Designing a minibinder for a KWG Leptospira protein

The target is a KWG Leptospira protein from Candidatus Accumulibacter, or possibly one domain of it. Its binding site spans strands and loops, where tryptophans and a leucine lie among polar and charged residues.

Target sequence: MSFFREGMARVWSDGKFGFIDRSGRQVITARFDSAEDFSDGLALVREGEKRKFIDKTGKTVLEASWERVSAFGDGLAAAKDGKLWGYVDKSGKWLIAPRYSYARPFWNGLAAVTDGGRSLWIDRRGTIVWQAQP

Starting minibinder, 63 residues: MSELEKEMEELKEKFAKLSPEAKEFMEKWLETPEEELDEEFLKHFIQSFKFMLKRLEEQAKKQ

Modelled complex:
């Protein structure tokens, strides 16, 4: 059994991933080739070659066409477009345009990013609220 | 154990005491395959997480 996140746990059954609730009931049948835990109400899964975010009922909310994408946190996911990372909302719209060399998910209102070798914490607007000292 | 490694372990313990979610956030952050774990990386990590720890502790006291 997997570790529960937001009341859901991944389960491996017959070569595919699905999800169970805390009572052990399979809420989302096993059909994904890969799956990440739920975060901020959505889970990144892969079905065939399609990566997508699903809600807790198993419905597709957003197709994940970016080269790389993180879990959602505080309504945003880090997404890589070319060589740079930015942040998209749950409709796939860039809220922070690609500009960072690396980006981590938002948590507790802030996200850790790297910009030109500098470690930063930013808010949802991309405002730097902290930066590492040399 | 080096001084930086001692500080990192202290931070891990403090995050674990805040909540399971805080502990998990820090652990996932550390598991990201990244640059070499050299002294400069550890210094920036420690600074970064001391900032976040202070913020989280202040939030917990307001509840």
């Amino acid at each position: 059994m997997s570790f529960f996140r937001e009341g859901m746990a991944r389960v491996w059954s017959d070569g595919k991933f699905g999800f169970i609730d805390r009572s052990g009931r399979q809420v989302i049948t096993a059909r994904f080739d890969s799956a990440e835990d739920f975060s901020d109400g959505l889970a990144l899964v892969r079905e065939g070659e399609k990566r997508k975010f699903i809600d807790k009922t198993g419905k597709t909310v957003l197709e994940a066409s970016w080269e790389r994408v993180s879990a959602f946190g505080d309504g945003l996911a880090a997404a890589k477009d070319g060589k740079l990372w930015g942040y998209v909302d749950k409709s796939g719209k860039w809220l922070i345009a690609p500009r960072y060399s690396y980006a981590r998910p938002f948590w507790n209102g802030l996200a850790a990013v790297t910009d030109g070798g500098r470690s930063l914490w930013i808010d949802r607007r991309g405002t730097i609220v902290w930066q590492a000292q040399p | 154990m080096s001084e930086l490694e001692k500080e990192m372990e202290e931070l891990k313990e403090k995050f674990a005491k805040l909540s399971p979610e805080a502990k998990e956030f820090m652990e996932k952050w550390l598991e990201t395959p990244e640059e070499e774990l050299d002294e400069e990386f550890l210094k920036h990590f420690i600074q970064s997480f001391k900032f976040m720890l202070k913020r989280l502790e202040e939030q917990a006291k307001k509840q």

Every structure and binding verdict here comes from prediction, and none is measured. Each round mutates the parent, meaning the best design so far.

1. Problem: Does E24K+R55K strengthen or weaken the complex? Solution: It is predicted to weaken it, so the parent stays. In the parent, binder Glu24 on helix 2 forms a salt bridge with target Arg5, and binder Arg55 on helix 3 rests on target Leu110. The variant cannot be placed reliably. Repulsion between the new Lys24 and target Arg5 is plausible, but either mutation could be responsible.

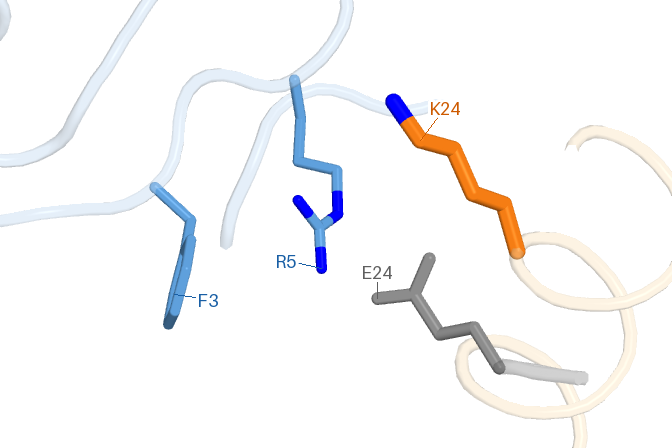
E24K beside target Phe3 and Arg5, with the old side chain gray, the new one orange and target residues blue. Only one of the repeated predictions is pictured each time, with dashes for its possible hydrogen bonds; only those that persist from model to model count as bonds in the text.

2. Problem: Does T32E raise, lower or preserve binding? Solution: It roughly preserves predicted binding and is not adopted. Binder loop residue Thr32 grazes target Tyr102. Glutamate hydrogen-bonds to that tyrosine through its backbone, and binder Trp29 gains a backbone bond to target Arg104. The like charge of nearby target Glu36 may offset these gains.

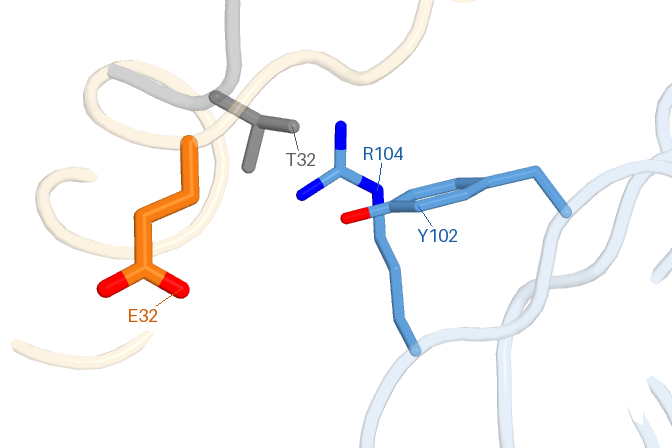
T32E with target Tyr102 and Arg104.

3. Problem: Does the Q47E variant gain or lose affinity? Solution: It loses predicted affinity and is dropped. Binder Gln47 on helix 3 lies against target Trp130 and hydrogen-bonds to the backbone of target Gln133. With glutamate, no dependable binding arrangement emerges. The shapes are similar, so the added charge or lost amide donor probably matters.

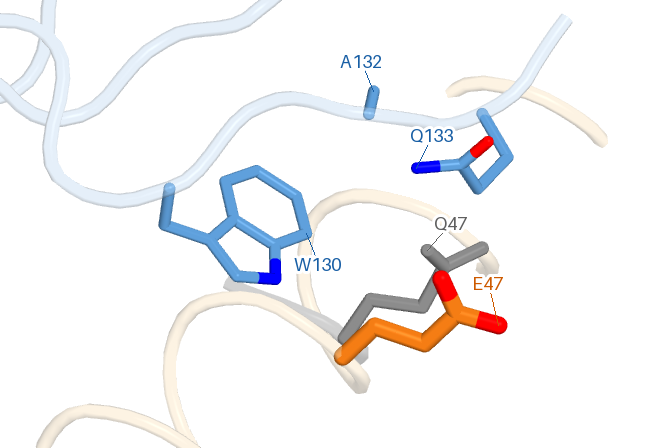
Q47E with target Trp130, Ala132 and Gln133.

4. Problem: What's the verdict on H44Q? Solution: Favourable: predicted binding improves, and this becomes the parent. Binder His44 on helix 3 leans on target Ala132. Glutamine keeps that contact and hydrogen-bonds to the target backbone at Gly117 and Ser119, while binder Thr32 gains a bond to target Arg104. The flexible amide seems to reach partners the ring cannot.

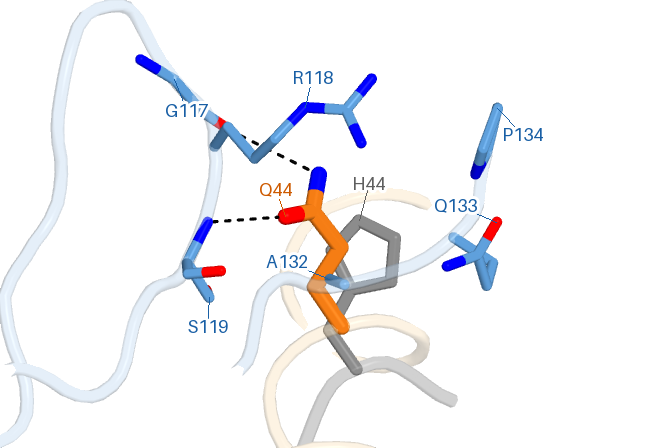
H44Q with target Gly117, Ser119 and Ala132.

5. Problem: Make a call on F45M: keep, cut or indifferent? Solution: Keep; modelled binding improves greatly, giving a new parent. Binder Phe45 on helix 3 only brushes target Arg104, and methionine has no lasting target contact. Binder Arg55 gains a hydrogen bond to target Asn108, but the contacts do not explain so large a gain.

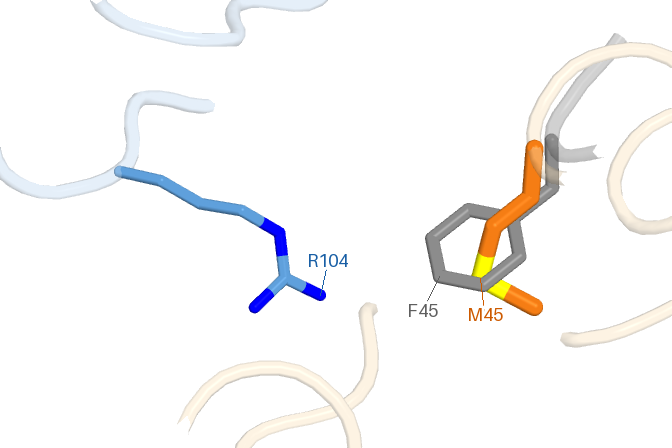
F45M with target Arg104.

6. Problem: Is M52Y likely to harm binding? Solution: Yes, the predicted harm is large, and the parent stays. Binder Met52 on helix 3 nestles among target Trp107, Leu110 and Trp121. Tyrosine keeps these neighbours and hydrogen-bonds to the backbone of Trp107. However, binder Trp29 and Thr32 lose backbone bonds to target Arg104, and Trp29 leaves target Trp121. The bulkier ring may push helix 2 out of position.

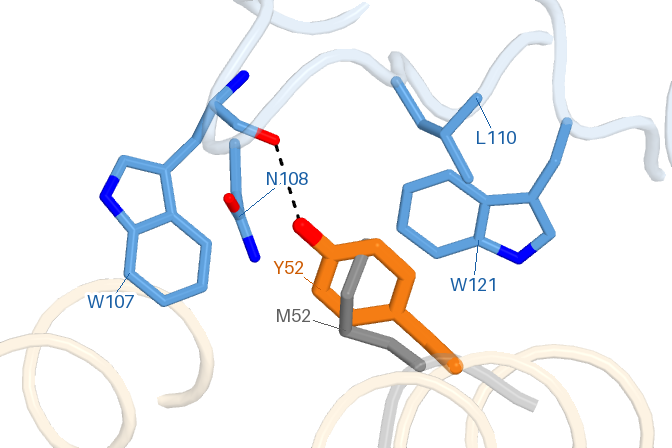
M52Y with target Trp107, Leu110 and Trp121.

7. Problem: Does R55Q strengthen or weaken the complex? Solution: It greatly weakens the modelled complex and is dropped. Binder Arg55 hydrogen-bonds to the backbone and side chain of target Asn108 and lies along target Leu110. Glutamine merely skims that leucine, and binder Gln59 also loses its bond to the asparagine. Arginine's reach and hydrogen-bond donors appear to secure this target loop.

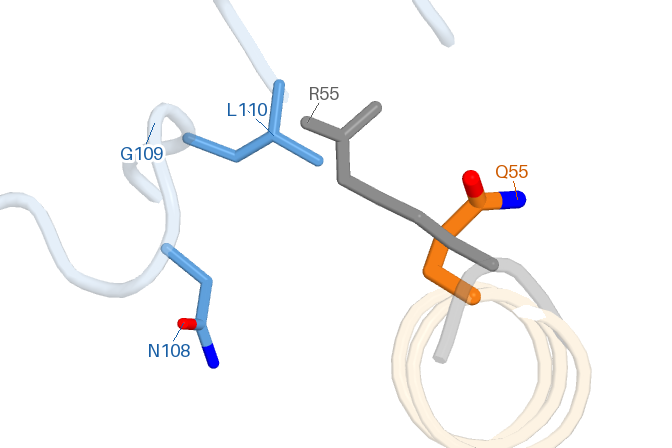
R55Q with target Asn108, Gly109 and Leu110.

8. Problem: Does A22M raise, lower or preserve binding? Solution: It sharply lowers predicted binding, so alanine stays. Binder Ala22 on helix 2 scarcely meets target Trp107, whereas methionine presses against it. Binder Thr32 gains contact with target Tyr102, but both it and binder Trp29 lose hydrogen bonds to target Arg104. As in round 6, extra bulk near target Trp107 may shift the binder.

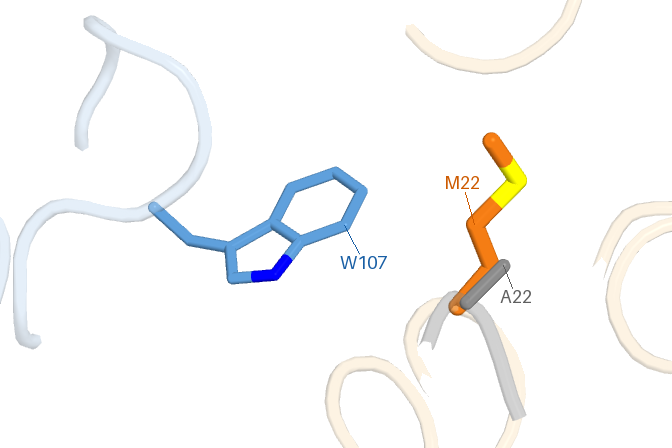
A22M with target Trp107.

9. Problem: Does the Q44H variant gain or lose affinity? Solution: It loses computed affinity, so glutamine stays. Histidine retains contact with target Ala132 but gives up the hydrogen bonds to target Gly117 and Ser119. This reversal of round 4 supports the inference that those bonds matter.

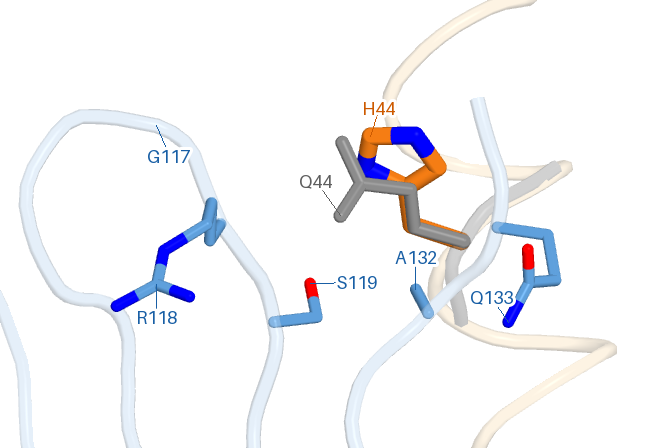
Q44H with target Gly117, Ser119 and Ala132.

10. Problem: What's the verdict on T32E+F41K? Solution: Favourable: predicted binding improves, and both mutations enter the parent. Binder Thr32's hydrogen bonds to target Arg104 give way to glutamate's faint contacts with target Tyr102 and Arg104. On helix 3, binder Phe41 grazes target Thr114 and Ser119, while lysine makes no persistent contact. Binder Ser48 also loses a bond to target Trp121, so the contacts leave the gain unexplained. Round 2 hints that F41K contributes, but it is untested alone.

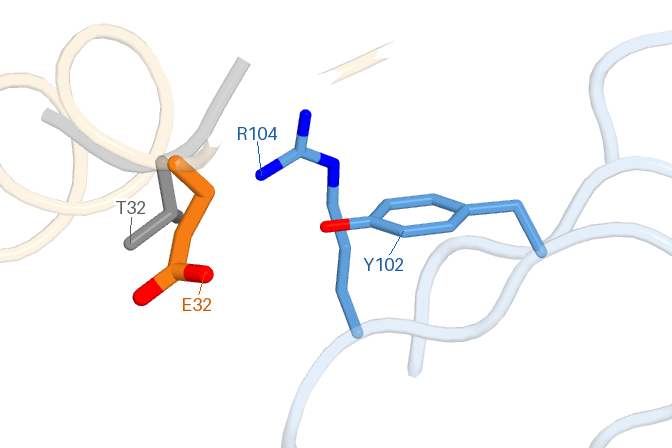
T32E with target Tyr102 and Arg104.

11. Problem: Make a call on E32R: keep, cut or indifferent? Solution: Indifferent; predicted binding is about flat, and the parent stays. Arginine replaces glutamate's light contacts with a salt bridge to target Glu36 and bonds from its backbone to target Tyr102 and Arg104. Competition from water may make such loop contacts worth little.

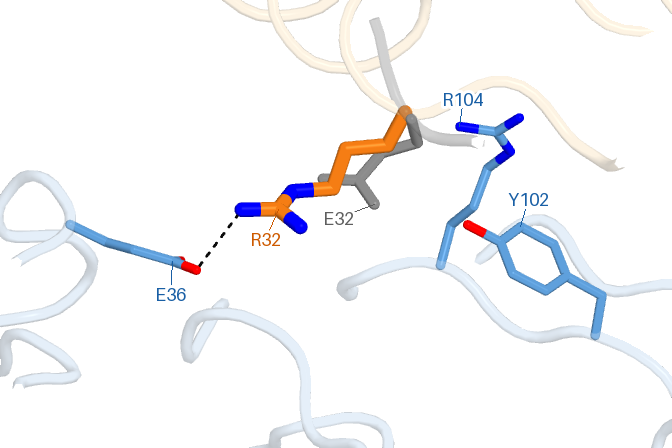
E32R with target Glu36, Tyr102 and Arg104.

12. Problem: Is Q44T likely to harm binding? Solution: No, it is predicted to be about neutral, and is not adopted. Threonine loses glutamine's hydrogen bonds and only brushes target Ser119 and Ala132. Those bonds therefore cannot be the whole explanation for rounds 4 and 9. Perhaps histidine's ring simply fits poorly here.

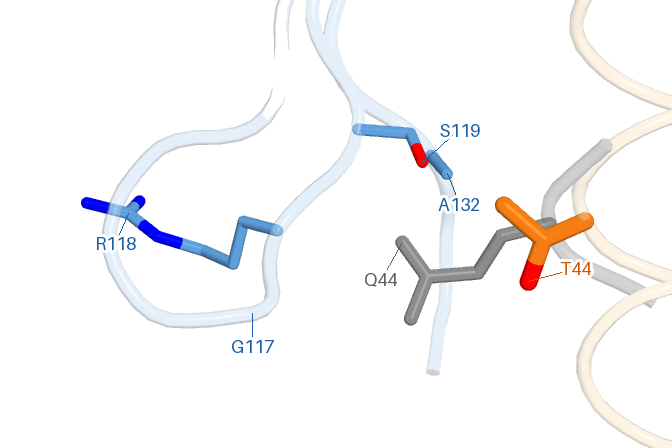
Q44T with target Gly117, Ser119 and Ala132.

13. Problem: Does E32D strengthen or weaken the complex? Solution: It is expected to do neither, so glutamate stays. The shorter aspartate trades glancing contacts for a hydrogen bond to target Tyr102. Again, a new bond from this binder position brings no clear benefit.

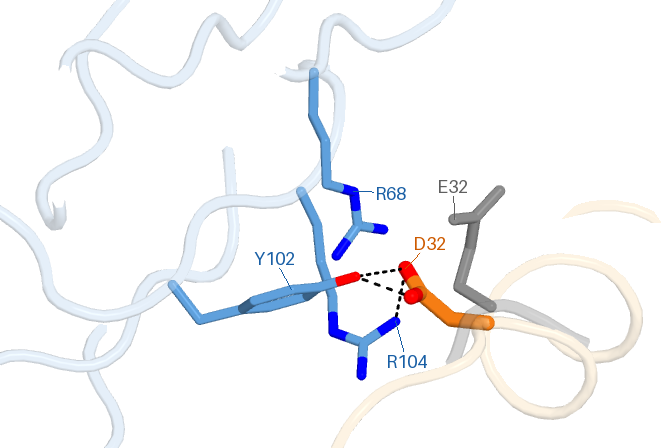
E32D with target Arg68, Tyr102 and Arg104.

14. Problem: Does E32L+Q44H raise, lower or preserve binding? Solution: It lowers modelled binding and is dropped. Binder Leu32 gains a backbone bond to target Arg104, and binder Ser48 regains its bond to target Trp121. Binder His44 keeps only the contact with target Ala132. Round 9 makes histidine the likelier cause, though leucine's own effect is unknown.

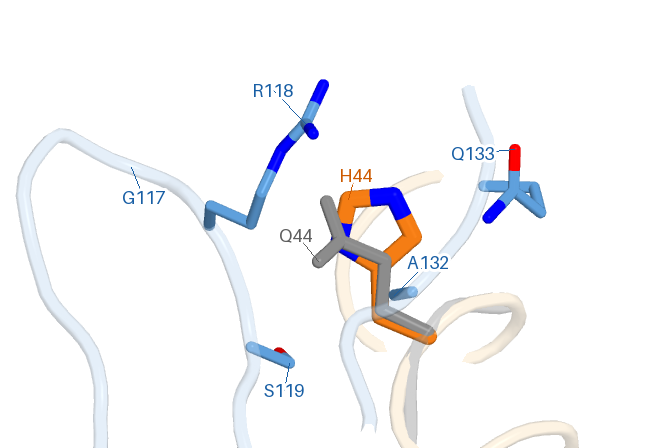
Q44H with target Gly117, Ser119 and Ala132.

15. Problem: Does the K28R+M52H variant gain or lose affinity? Solution: It loses much predicted affinity, and the parent stays. Binder Lys28 on helix 2 has no stable target contact; arginine hydrogen-bonds to target Ser39 but approaches the positive target Arg5. Binder His52 keeps methionine's contacts with target Trp107, Leu110 and Trp121 but not Asn108, and binder Gln44 loses its bonds to the target backbone. Charge repulsion, a polar ring among hydrophobic neighbours, or both could be responsible.

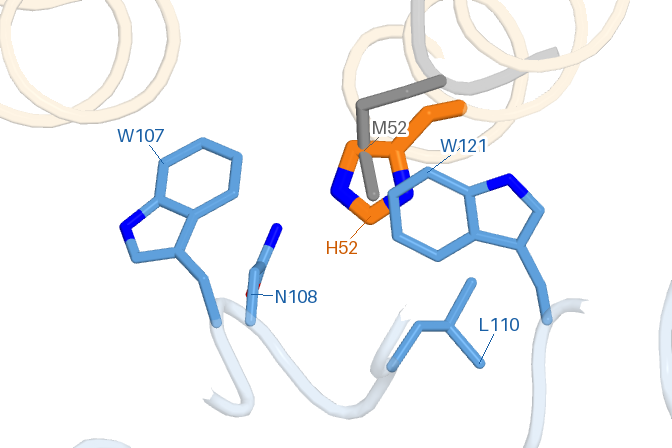
M52H with target Trp107, Asn108, Leu110 and Trp121.

16. Problem: What's the verdict on F25L+F51S? Solution: Unfavourable, with far weaker predicted binding, so both are dropped. Binder Phe25 on helix 2 sits against target Trp107 and Trp121, while binder Phe51 on helix 3 covers target Leu110, Trp121, Val129 and Trp130. Without these rings, the binder has no convincing placement. Lost hydrophobic burial is the likely reason, though the mutations' shares cannot be separated.

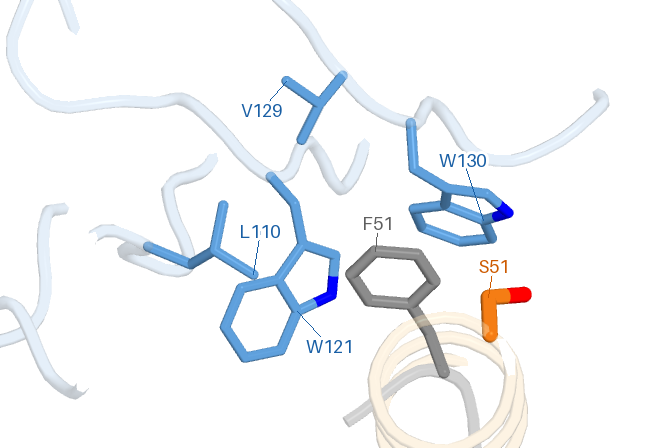
F51S with target Leu110, Trp121, Val129 and Trp130.

17. Problem: Make a call on F25L+E32R: keep, cut or indifferent? Solution: Cut; computed binding worsens greatly. Binder Leu25 reaches target Trp107 but no longer Trp121, while binder Arg32 contacts target Ser70 and Tyr102. Binder Gln44 and Arg55 lose some hydrogen bonding. Since E32R alone is about neutral on this parent, F25L is the probable cause, perhaps because leucine cannot span the tryptophans.

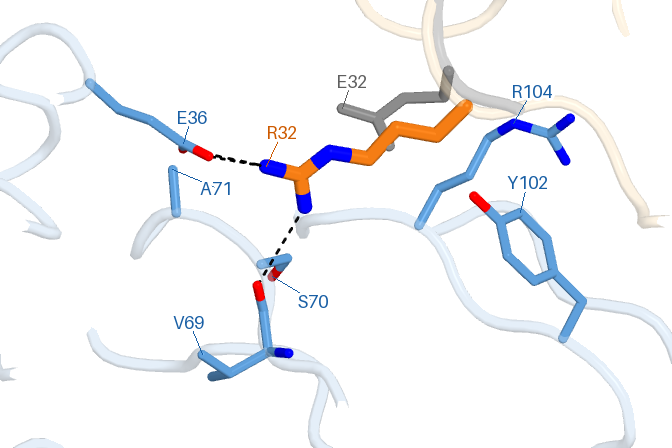
E32R with target Glu36, Ser70, Tyr102 and Arg104.

18. Problem: Is W29Q likely to harm binding? Solution: Yes, severe harm is predicted, and the parent stays. Binder Trp29 on helix 2 lies against target Arg104, Ala112 and Trp121, with its backbone bonded to that arginine. Glutamine offers only a hydrogen bond to the arginine, and binder Arg55 loses a bond to target Asn108. A small amide apparently cannot replace the broad aromatic surface.

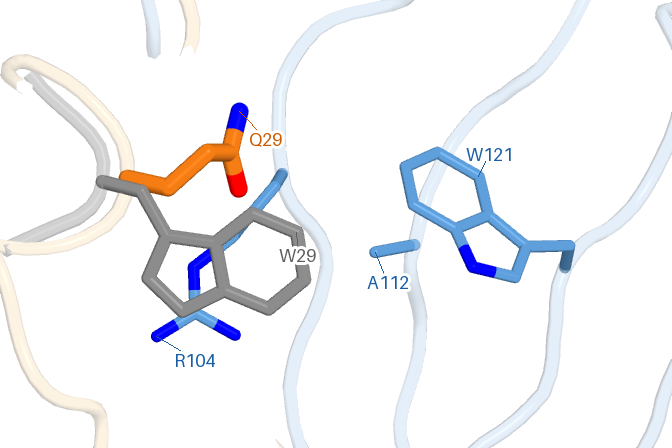
W29Q with target Arg104, Ala112 and Trp121.

The best design is the parent from round 10, carrying T32E+F41K+H44Q+F45M. It is predicted to bind far better than the start, with a confidently modelled interface.

Final sequence: MSELEKEMEELKEKFAKLSPEAKEFMEKWLEEPEEELDEEKLKQMIQSFKFMLKRLEEQAKKQ

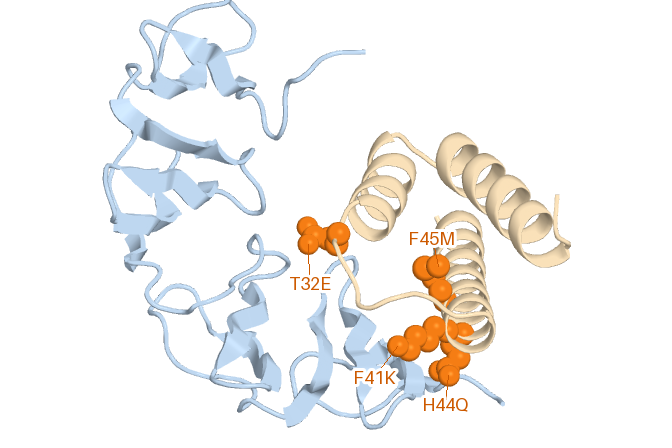
The final complex, with the target pale blue, the binder pale orange and side chains changed from the start as orange spheres.

The predictions favour a hydrophobic core of binder Phe25, Trp29, Phe51 and Met52 over target Trp107, Leu110, Trp121 and Trp130, although Phe51 is never tested alone. Around it, they favour binder Arg55 against target Asn108, neutral binder Gln47 against target Trp130 and Gln133, and glutamine or threonine at binder position 44. Binder position 32 tolerates either charge. Binder Met45, and Lys41 paired with Glu32, are favoured despite little direct contact.

On the binder, the predictions argue against shrinking the core aromatics, adding bulk at 22, placing tyrosine at 52, histidine at 44 or glutamate at 47, and shortening Arg55 to glutamine. More tentatively, they disfavour histidine at 52 and positive charge near target Arg5.